Residue replacements in a nanobody against an Asticcacaulis MIT domain-containing protein

The nanobody in this study covers a helical surface of an MIT domain-containing protein from Asticcacaulis. That surface mixes aliphatic and aromatic side chains with asparagines and acidic residues. Everything said here about structures and binding comes from computation, not measurement.

Target sequence: MVDQAVNAYNEGIDAEENGRYADACSRYRYAADRFESAIYSLVGQPMQTEEQREGVKAYAEHLQENVDSAKANAREVCGKS

Starting nanobody: QVQLVESGGGSVQAGGSLRLSCAASGKISRIRVMGWFRQAPGKEREGVAALSLSDGSTYYADSVKGRFTVSLDNAKNTVYLQMNSLKPEDTALYYCAASRRFSRNGLSPSDYNYWGQGTQVTVSA

Co-folded model of the target and the binder:
Amino acid sequence: MVDQAVNAYNEGIDAEENGRYADACSRYRYAADRFESAIYSLVGQPMQTEEQREGVKAYAEHLQENVDSAKANAREVCGKS
Amino acid sequence: QVQLVESGGGSVQAGGSLRLSCAASGKISRIRVMGWFRQAPGKEREGVAALSLSDGSTYYADSVKGRFTVSLDNAKNTVYLQMNSLKPEDTALYYCAASRRFSRNGLSPSDYNYWGQGTQVTVSA
């Protein structure tokens, strides 16, 4: 999920830089969806220690920042298609 | 648009410490990686340290591991490079850089979209 999201996000950047805004829009939306799915999978796992809970929280916060960034990029380019 | 401004360079004796700062402004919420690079006279620009804003991972050139630490202050949108146990070989112009792209290690200059003007670090024997 995260690898797919990262690849799509970077493909979105490439498309945007080359003026392919419809492709960029699709790539950013897919990346956002894959990052969100990774968050749900992550927080659904059993957590047995405080160290595990803190690690999951920190990683989930980073994934949420990626979702927000992908969505912001999508909002910017999806109107240009 | 992202603008990057480095500060904190200077002269120091071998074994000393310096802390470089890189203040970022503009569309900074879209940056995924920030890095520090350096270029000595007659050499190519090389990666020193990088920090992924996406997961907090850090990366270091082998020549600086254990001596340099990259960190981020989100409240000030500022990335730091703490340089300890400095050597004459660390003498260089140090650049801050930022990328909109995810990168595997962050030490390749070709991965970066935005660059600062550089700050000079000089380490005397």

Residues are numbered sequentially along each chain, not by an antibody numbering scheme. In the starting model, the nanobody's CDR1 loop reaches target residues Tyr9, Asn66, Ala72, Asn73 and Glu76. CDR2 lies by the target's Tyr59 and His62, and CDR3 runs along the helix bearing Val6 through Glu17. Each mutant is a replacement in the nanobody, made in and compared with the best design so far, called the current lead.

The R101K mutant's predicted grip on the target is no tighter or looser than before. In CDR3, Arg101 rests against the target's Ile13 and forms salt bridges with Asp14 and Glu17. Lysine gives up Glu17 but keeps the other partners and also leans on Asn10. A long, positively charged side chain appears sufficient here, but with nothing gained, the starting design remains the lead.

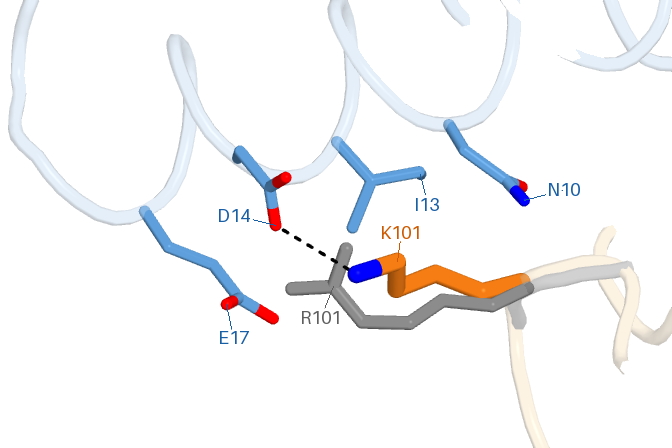
R101K near target Asn10, Ile13, Asp14 and Glu17, with the old side chain gray, the new one orange and target residues blue. Only one of the repeated predictions is pictured each time, with dashes for its possible hydrogen bonds; the description keeps to bonds found in a majority of the models.

The R32F mutant shows much poorer predicted binding. Arg32, in CDR1, lies against the ring of the target's Tyr9 and hydrogen-bonds to Asn66. With phenylalanine, the complex cannot be modelled reliably. A rigid ring with no hydrogen-bonding groups may be a poor substitute for a flexible chain with a polar tip, and Arg32 stays.

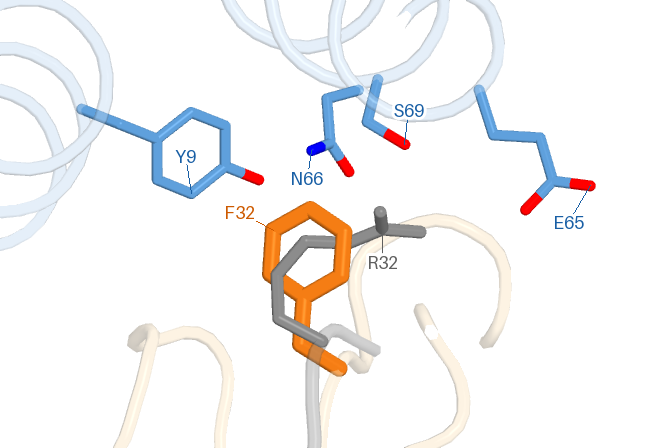
R32F with target Tyr9, Glu65, Asn66 and Ser69.

With S103V, the binder is expected to bind the target more avidly. Neither serine nor valine at this CDR3 position makes lasting contact with the target, so the contacts do not explain the gain. Valine, being branched close to the backbone, might steady the loop beside Phe102. This mutant becomes the current lead.

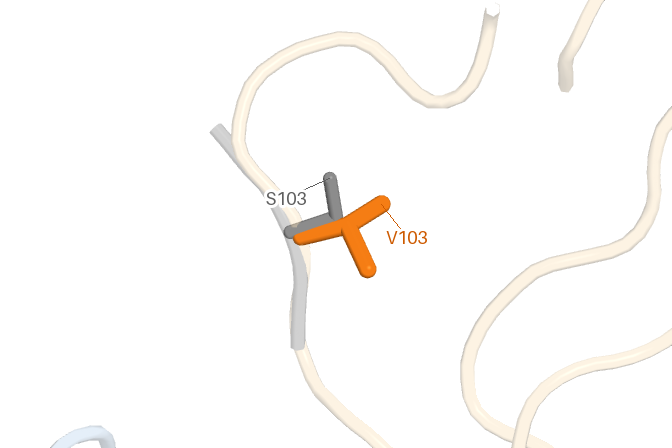
S103V, with no target residue close enough to be drawn.

F102L, compared with the current lead, is predicted to preserve affinity. Phe102 of CDR3 nestles against the target's Val6, Tyr9, Phe35 and Asn66, while its backbone hydrogen-bonds to Asn10. Leucine keeps all but the Asn66 contact, suggesting that hydrophobic bulk matters more than aromaticity. Other contacts rearrange: the binder's Arg32 loses Tyr9 and Asn66, for example, while its Arg100 gains a salt bridge to Glu17. Phenylalanine is retained.

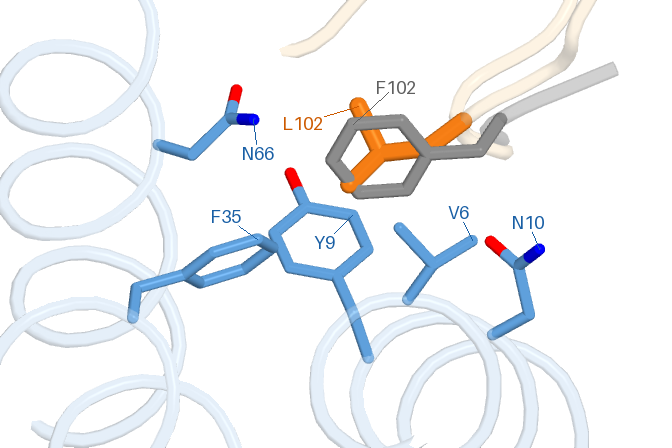
F102L with target Val6, Tyr9, Asn10, Phe35 and Asn66.

In predicted binding, S29A puts the binder on par with the current lead. Ser29 of CDR1 only grazes the target's Ser69, whereas Ala29 hydrogen-bonds to it through the backbone. The binder's Lys27 also settles against Glu76, and its Asn113 bonds to Glu17. These additions bring no net advantage, and although the serine hydroxyl seems dispensable, the lead is unchanged.

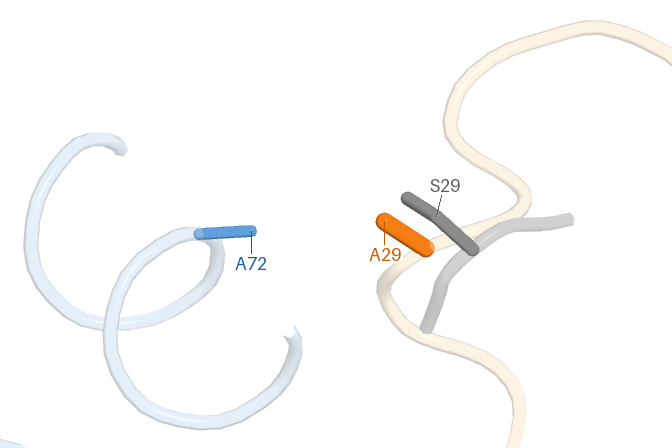
S29A with target Ala72.

The R32Y mutant's modelled grip is far looser than the lead's. As with phenylalanine, no dependable binding arrangement emerges in place of the one in which Arg32 meets the target's Tyr9 and Asn66. Adding a hydroxyl does not rescue the ring, which suggests that the site needs arginine's shape or charge as well as a polar group. The replacement is dropped.

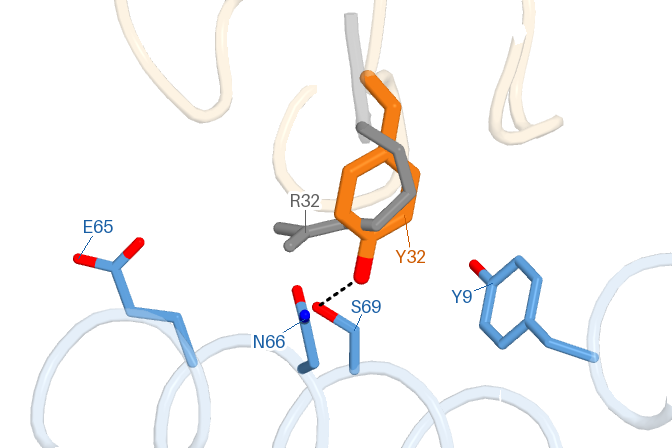
R32Y with target Tyr9, Glu65, Asn66 and Ser69.

The S54N mutant shows poorer binding in the prediction. In the current lead, Ser54 of CDR2 just brushes the target's His62 and Asn66. Asparagine makes a backbone hydrogen bond to His62, but the binder's Arg30 no longer rests on Asn73. The larger polar side chain may shed water without finding a partner of its own, although the contacts leave the cause uncertain. Serine stays.

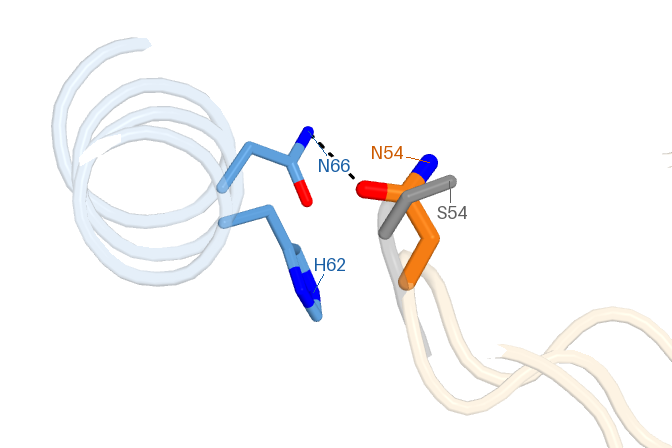
S54N with target His62 and Asn66.

With R100F, the binder is expected to bind about as well as before. Arg100, in CDR3, lies along the target's Ile13, forms a salt bridge with Glu16 and hydrogen-bonds to Asn73. Phenylalanine makes only glancing contact with Tyr9 and Ile13, and the binder's Arg30 loses its hydrogen bond to Asn73 and its packing against Glu76. The contacts do not reveal why these losses cost so little. The lead keeps Arg100.

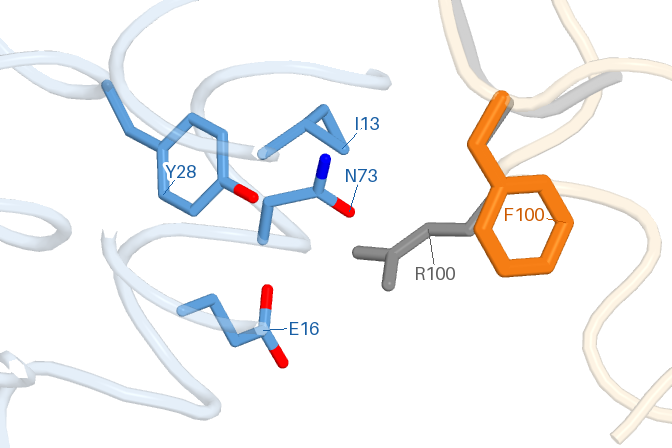
R100F with target Ile13, Glu16, Tyr28 and Asn73.

R32H, compared with the current lead, is predicted to reduce affinity. Histidine still lies against the target's Tyr9 and now hydrogen-bonds to it, but lacks arginine's bond to Asn66. New contacts from the binder's Arg30 to Ala72 and from its Asn113 to Glu17 do not compensate. Histidine is shorter than arginine and mostly uncharged, and either difference could matter. The replacement is set aside.

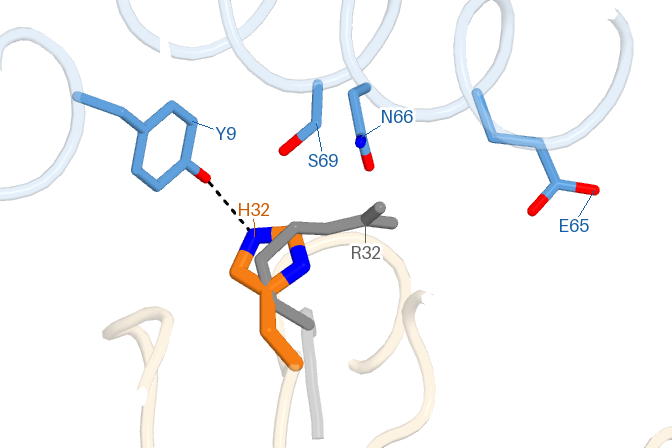
R32H with target Tyr9, Glu65, Asn66 and Ser69.

As a binder, the L53I mutant is presumably the equal of the current lead. This CDR2 residue hydrogen-bonds to the target's His62 through its backbone, whether it is leucine or isoleucine. Such a bond can readily survive an exchange between similar side chains. Leu53 remains.

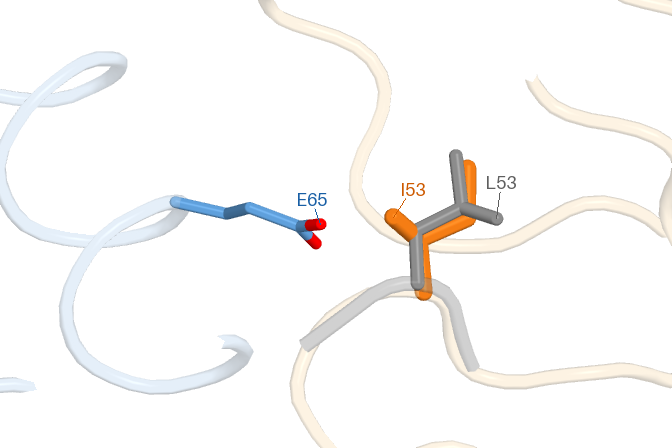
L53I with target Glu65.

The R101G mutant's computed grip is looser than before. Glycine forfeits the salt bridges to the target's Asp14 and Glu17 and makes only slight contact with Asn10 and Ile13. The nanobody also shifts on the target: its Arg100 picks up Glu17 but loses Asn73, and its Arg30 no longer packs against Asn73 or Glu76. Both the missing side chain and a more flexible backbone could contribute. Arg101 is kept.

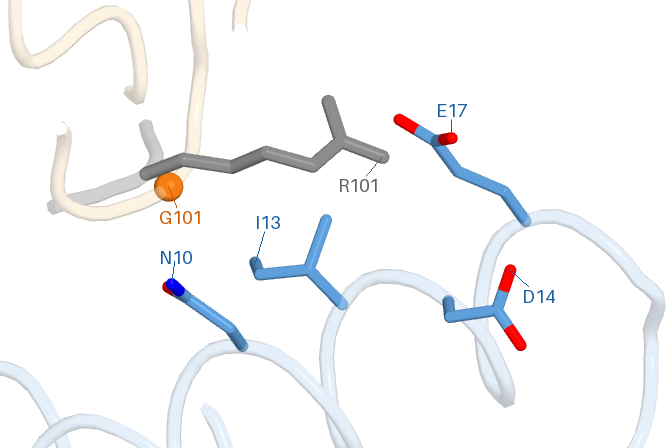
R101G with target Asn10, Ile13, Asp14 and Glu17.

The I31F mutant shows better predicted binding. Neither residue at this CDR1 position stays in contact with the target. Indeed, the binder's Lys27 loses its salt bridge to Glu76, and its Arg30 stops packing against Asn73 and Glu76, so the contacts offer no explanation. The larger ring may support the loop from within the nanobody. This mutant, carrying I31F/S103V, becomes the current lead.

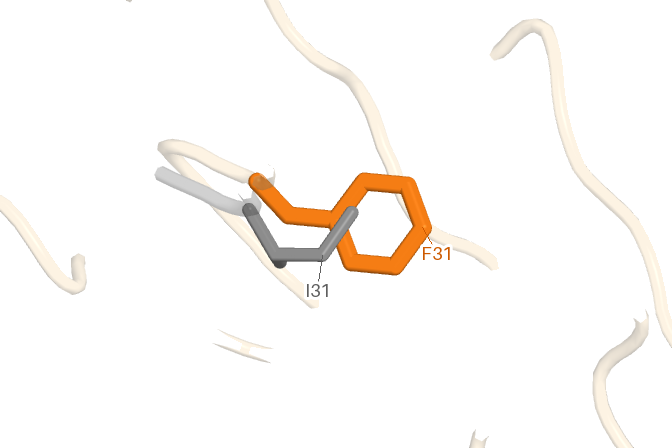
I31F, with no target residue close enough to be drawn.

With R101A, the binder is expected to bind less avidly. In the new lead, Arg101 rests on the target's Asn10 and Ile13 and pairs with Asp14 and Glu17. Alanine scarcely reaches Asn10, and the neighboring Arg100 loses its hydrogen bond to Asn73. Because alanine lacks glycine's unusual flexibility, the loss of the long, charged side chain is the likelier cause in both mutants, consistent with lysine being tolerated. The lead stands.

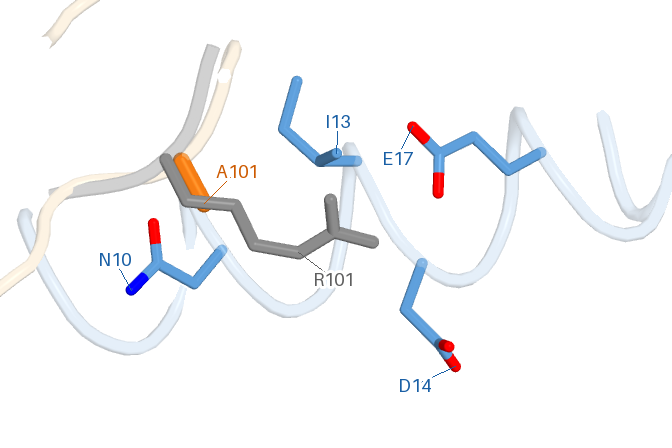
R101A with target Asn10, Ile13, Asp14 and Glu17.

R30K, compared with the current lead, is predicted to leave affinity about the same. Arg30 of CDR1 forms a salt bridge with the target's Glu76, which lysine abandons for a faint contact with Tyr9. The bridge seems to contribute little, as is common for ion pairs exposed to water. Arginine is retained.

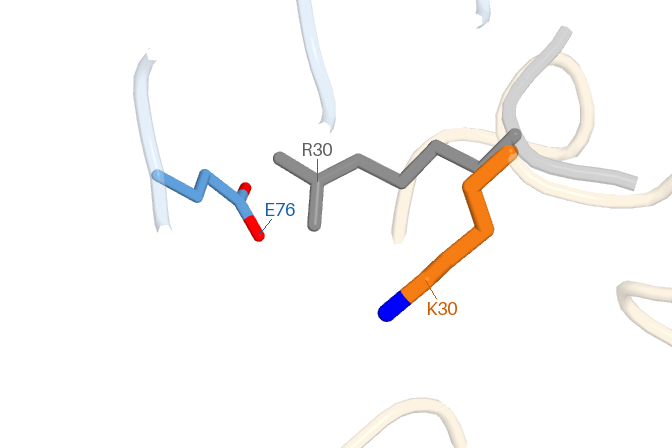
R30K with target Glu76.

In predicted binding, S54F makes the binder superior to the current lead. Where serine only skims the target's His62 and Asn66, phenylalanine packs against Val2, Val6, Phe35 and Tyr59, and its backbone hydrogen-bonds to Asn66. The binder's adjacent Asp55 also comes to rest on Tyr59. The ring probably buries a hydrophobic patch that neither serine nor asparagine can cover, next to the one occupied by the binder's Phe102. The I31F/S54F/S103V mutant becomes the current lead.

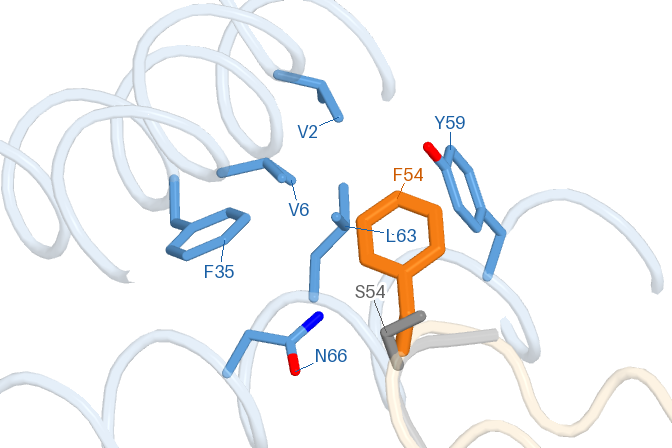
S54F with target Val2, Val6, Phe35, Tyr59, Leu63 and Asn66.

The R100H mutant's predicted grip is far looser than before. Histidine keeps the contact with the target's Ile13 but loses the salt bridge to Glu16 and the hydrogen bond to Asn73. Those losses alone are an incomplete explanation, since phenylalanine gave up the same bonds without penalty in an earlier lead. A more hydrophobic ring may compensate where histidine cannot, or the intervening replacements may have made Arg100 more important. Arginine stays.

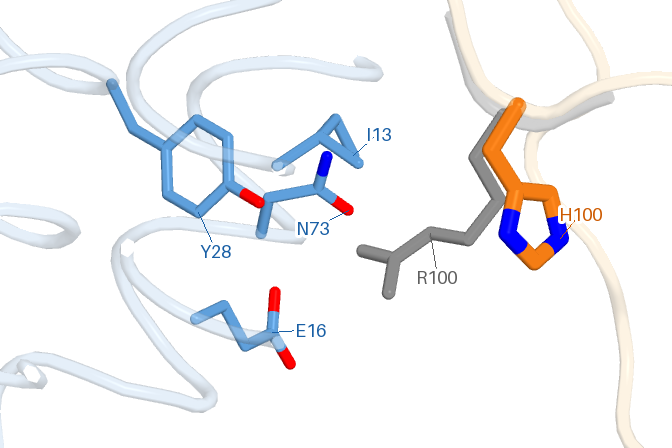
R100H with target Ile13, Glu16, Tyr28 and Asn73.

The R32N mutant shows much poorer computed binding. Like histidine, asparagine lies against the target's Tyr9 and hydrogen-bonds to it, while the bond to Asn66 disappears. In CDR3, Arg100 also loses its bond to Asn73, and Phe102 its packing against Asn10. Small polar residues and large rings alike fall short at position 32, suggesting that arginine's combination of length, flexibility and charge suits the site. The replacement is not adopted.

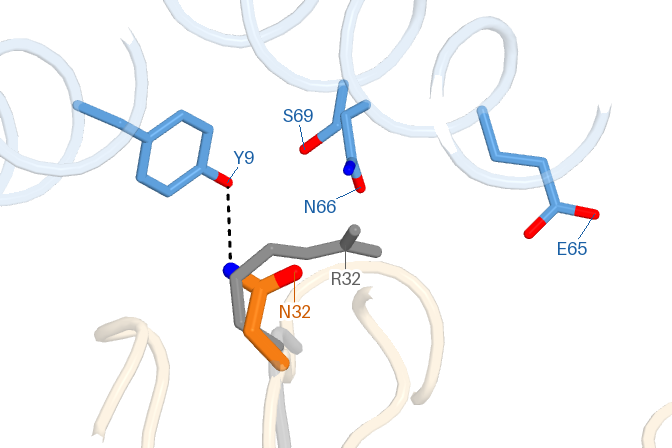
R32N with target Tyr9, Glu65, Asn66 and Ser69.

The best design overall is I31F/S54F/S103V. Its interface is modelled with confidence, and it is predicted to bind far better than the starting nanobody.

Final sequence: QVQLVESGGGSVQAGGSLRLSCAASGKISRFRVMGWFRQAPGKEREGVAALSLFDGSTYYADSVKGRFTVSLDNAKNTVYLQMNSLKPEDTALYYCAASRRFVRNGLSPSDYNYWGQGTQVTVSA

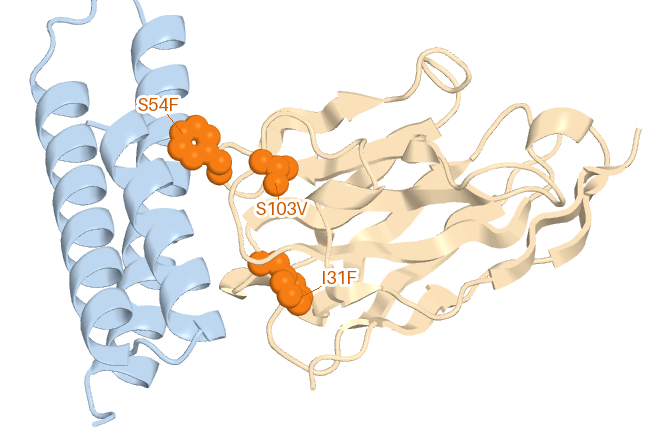
The final complex, with the target pale blue, the binder pale orange and the side chains that differ from the start shown as orange spheres.

The predictions favor a binder that covers the target's hydrophobic patch around Val2, Val6, Tyr9, Phe35 and Tyr59, using phenylalanine at position 54 and phenylalanine or leucine at 102. Beside this patch, they favor arginine at 32, against Tyr9 and Asn66, and arginine or lysine at 101, facing the acidic Asp14 and Glu17. Arginine is the safest choice at 100, near Glu16 and Asn73, although phenylalanine is tolerated in an earlier lead. Phe31 and Val103 are favored despite making no steady target contact, while binder positions 29, 30 and 53 accept conservative changes. The replacements to avoid, on these predictions, are aromatic rings, histidine or asparagine at 32, asparagine at 54, histidine at 100, and glycine or alanine at 101.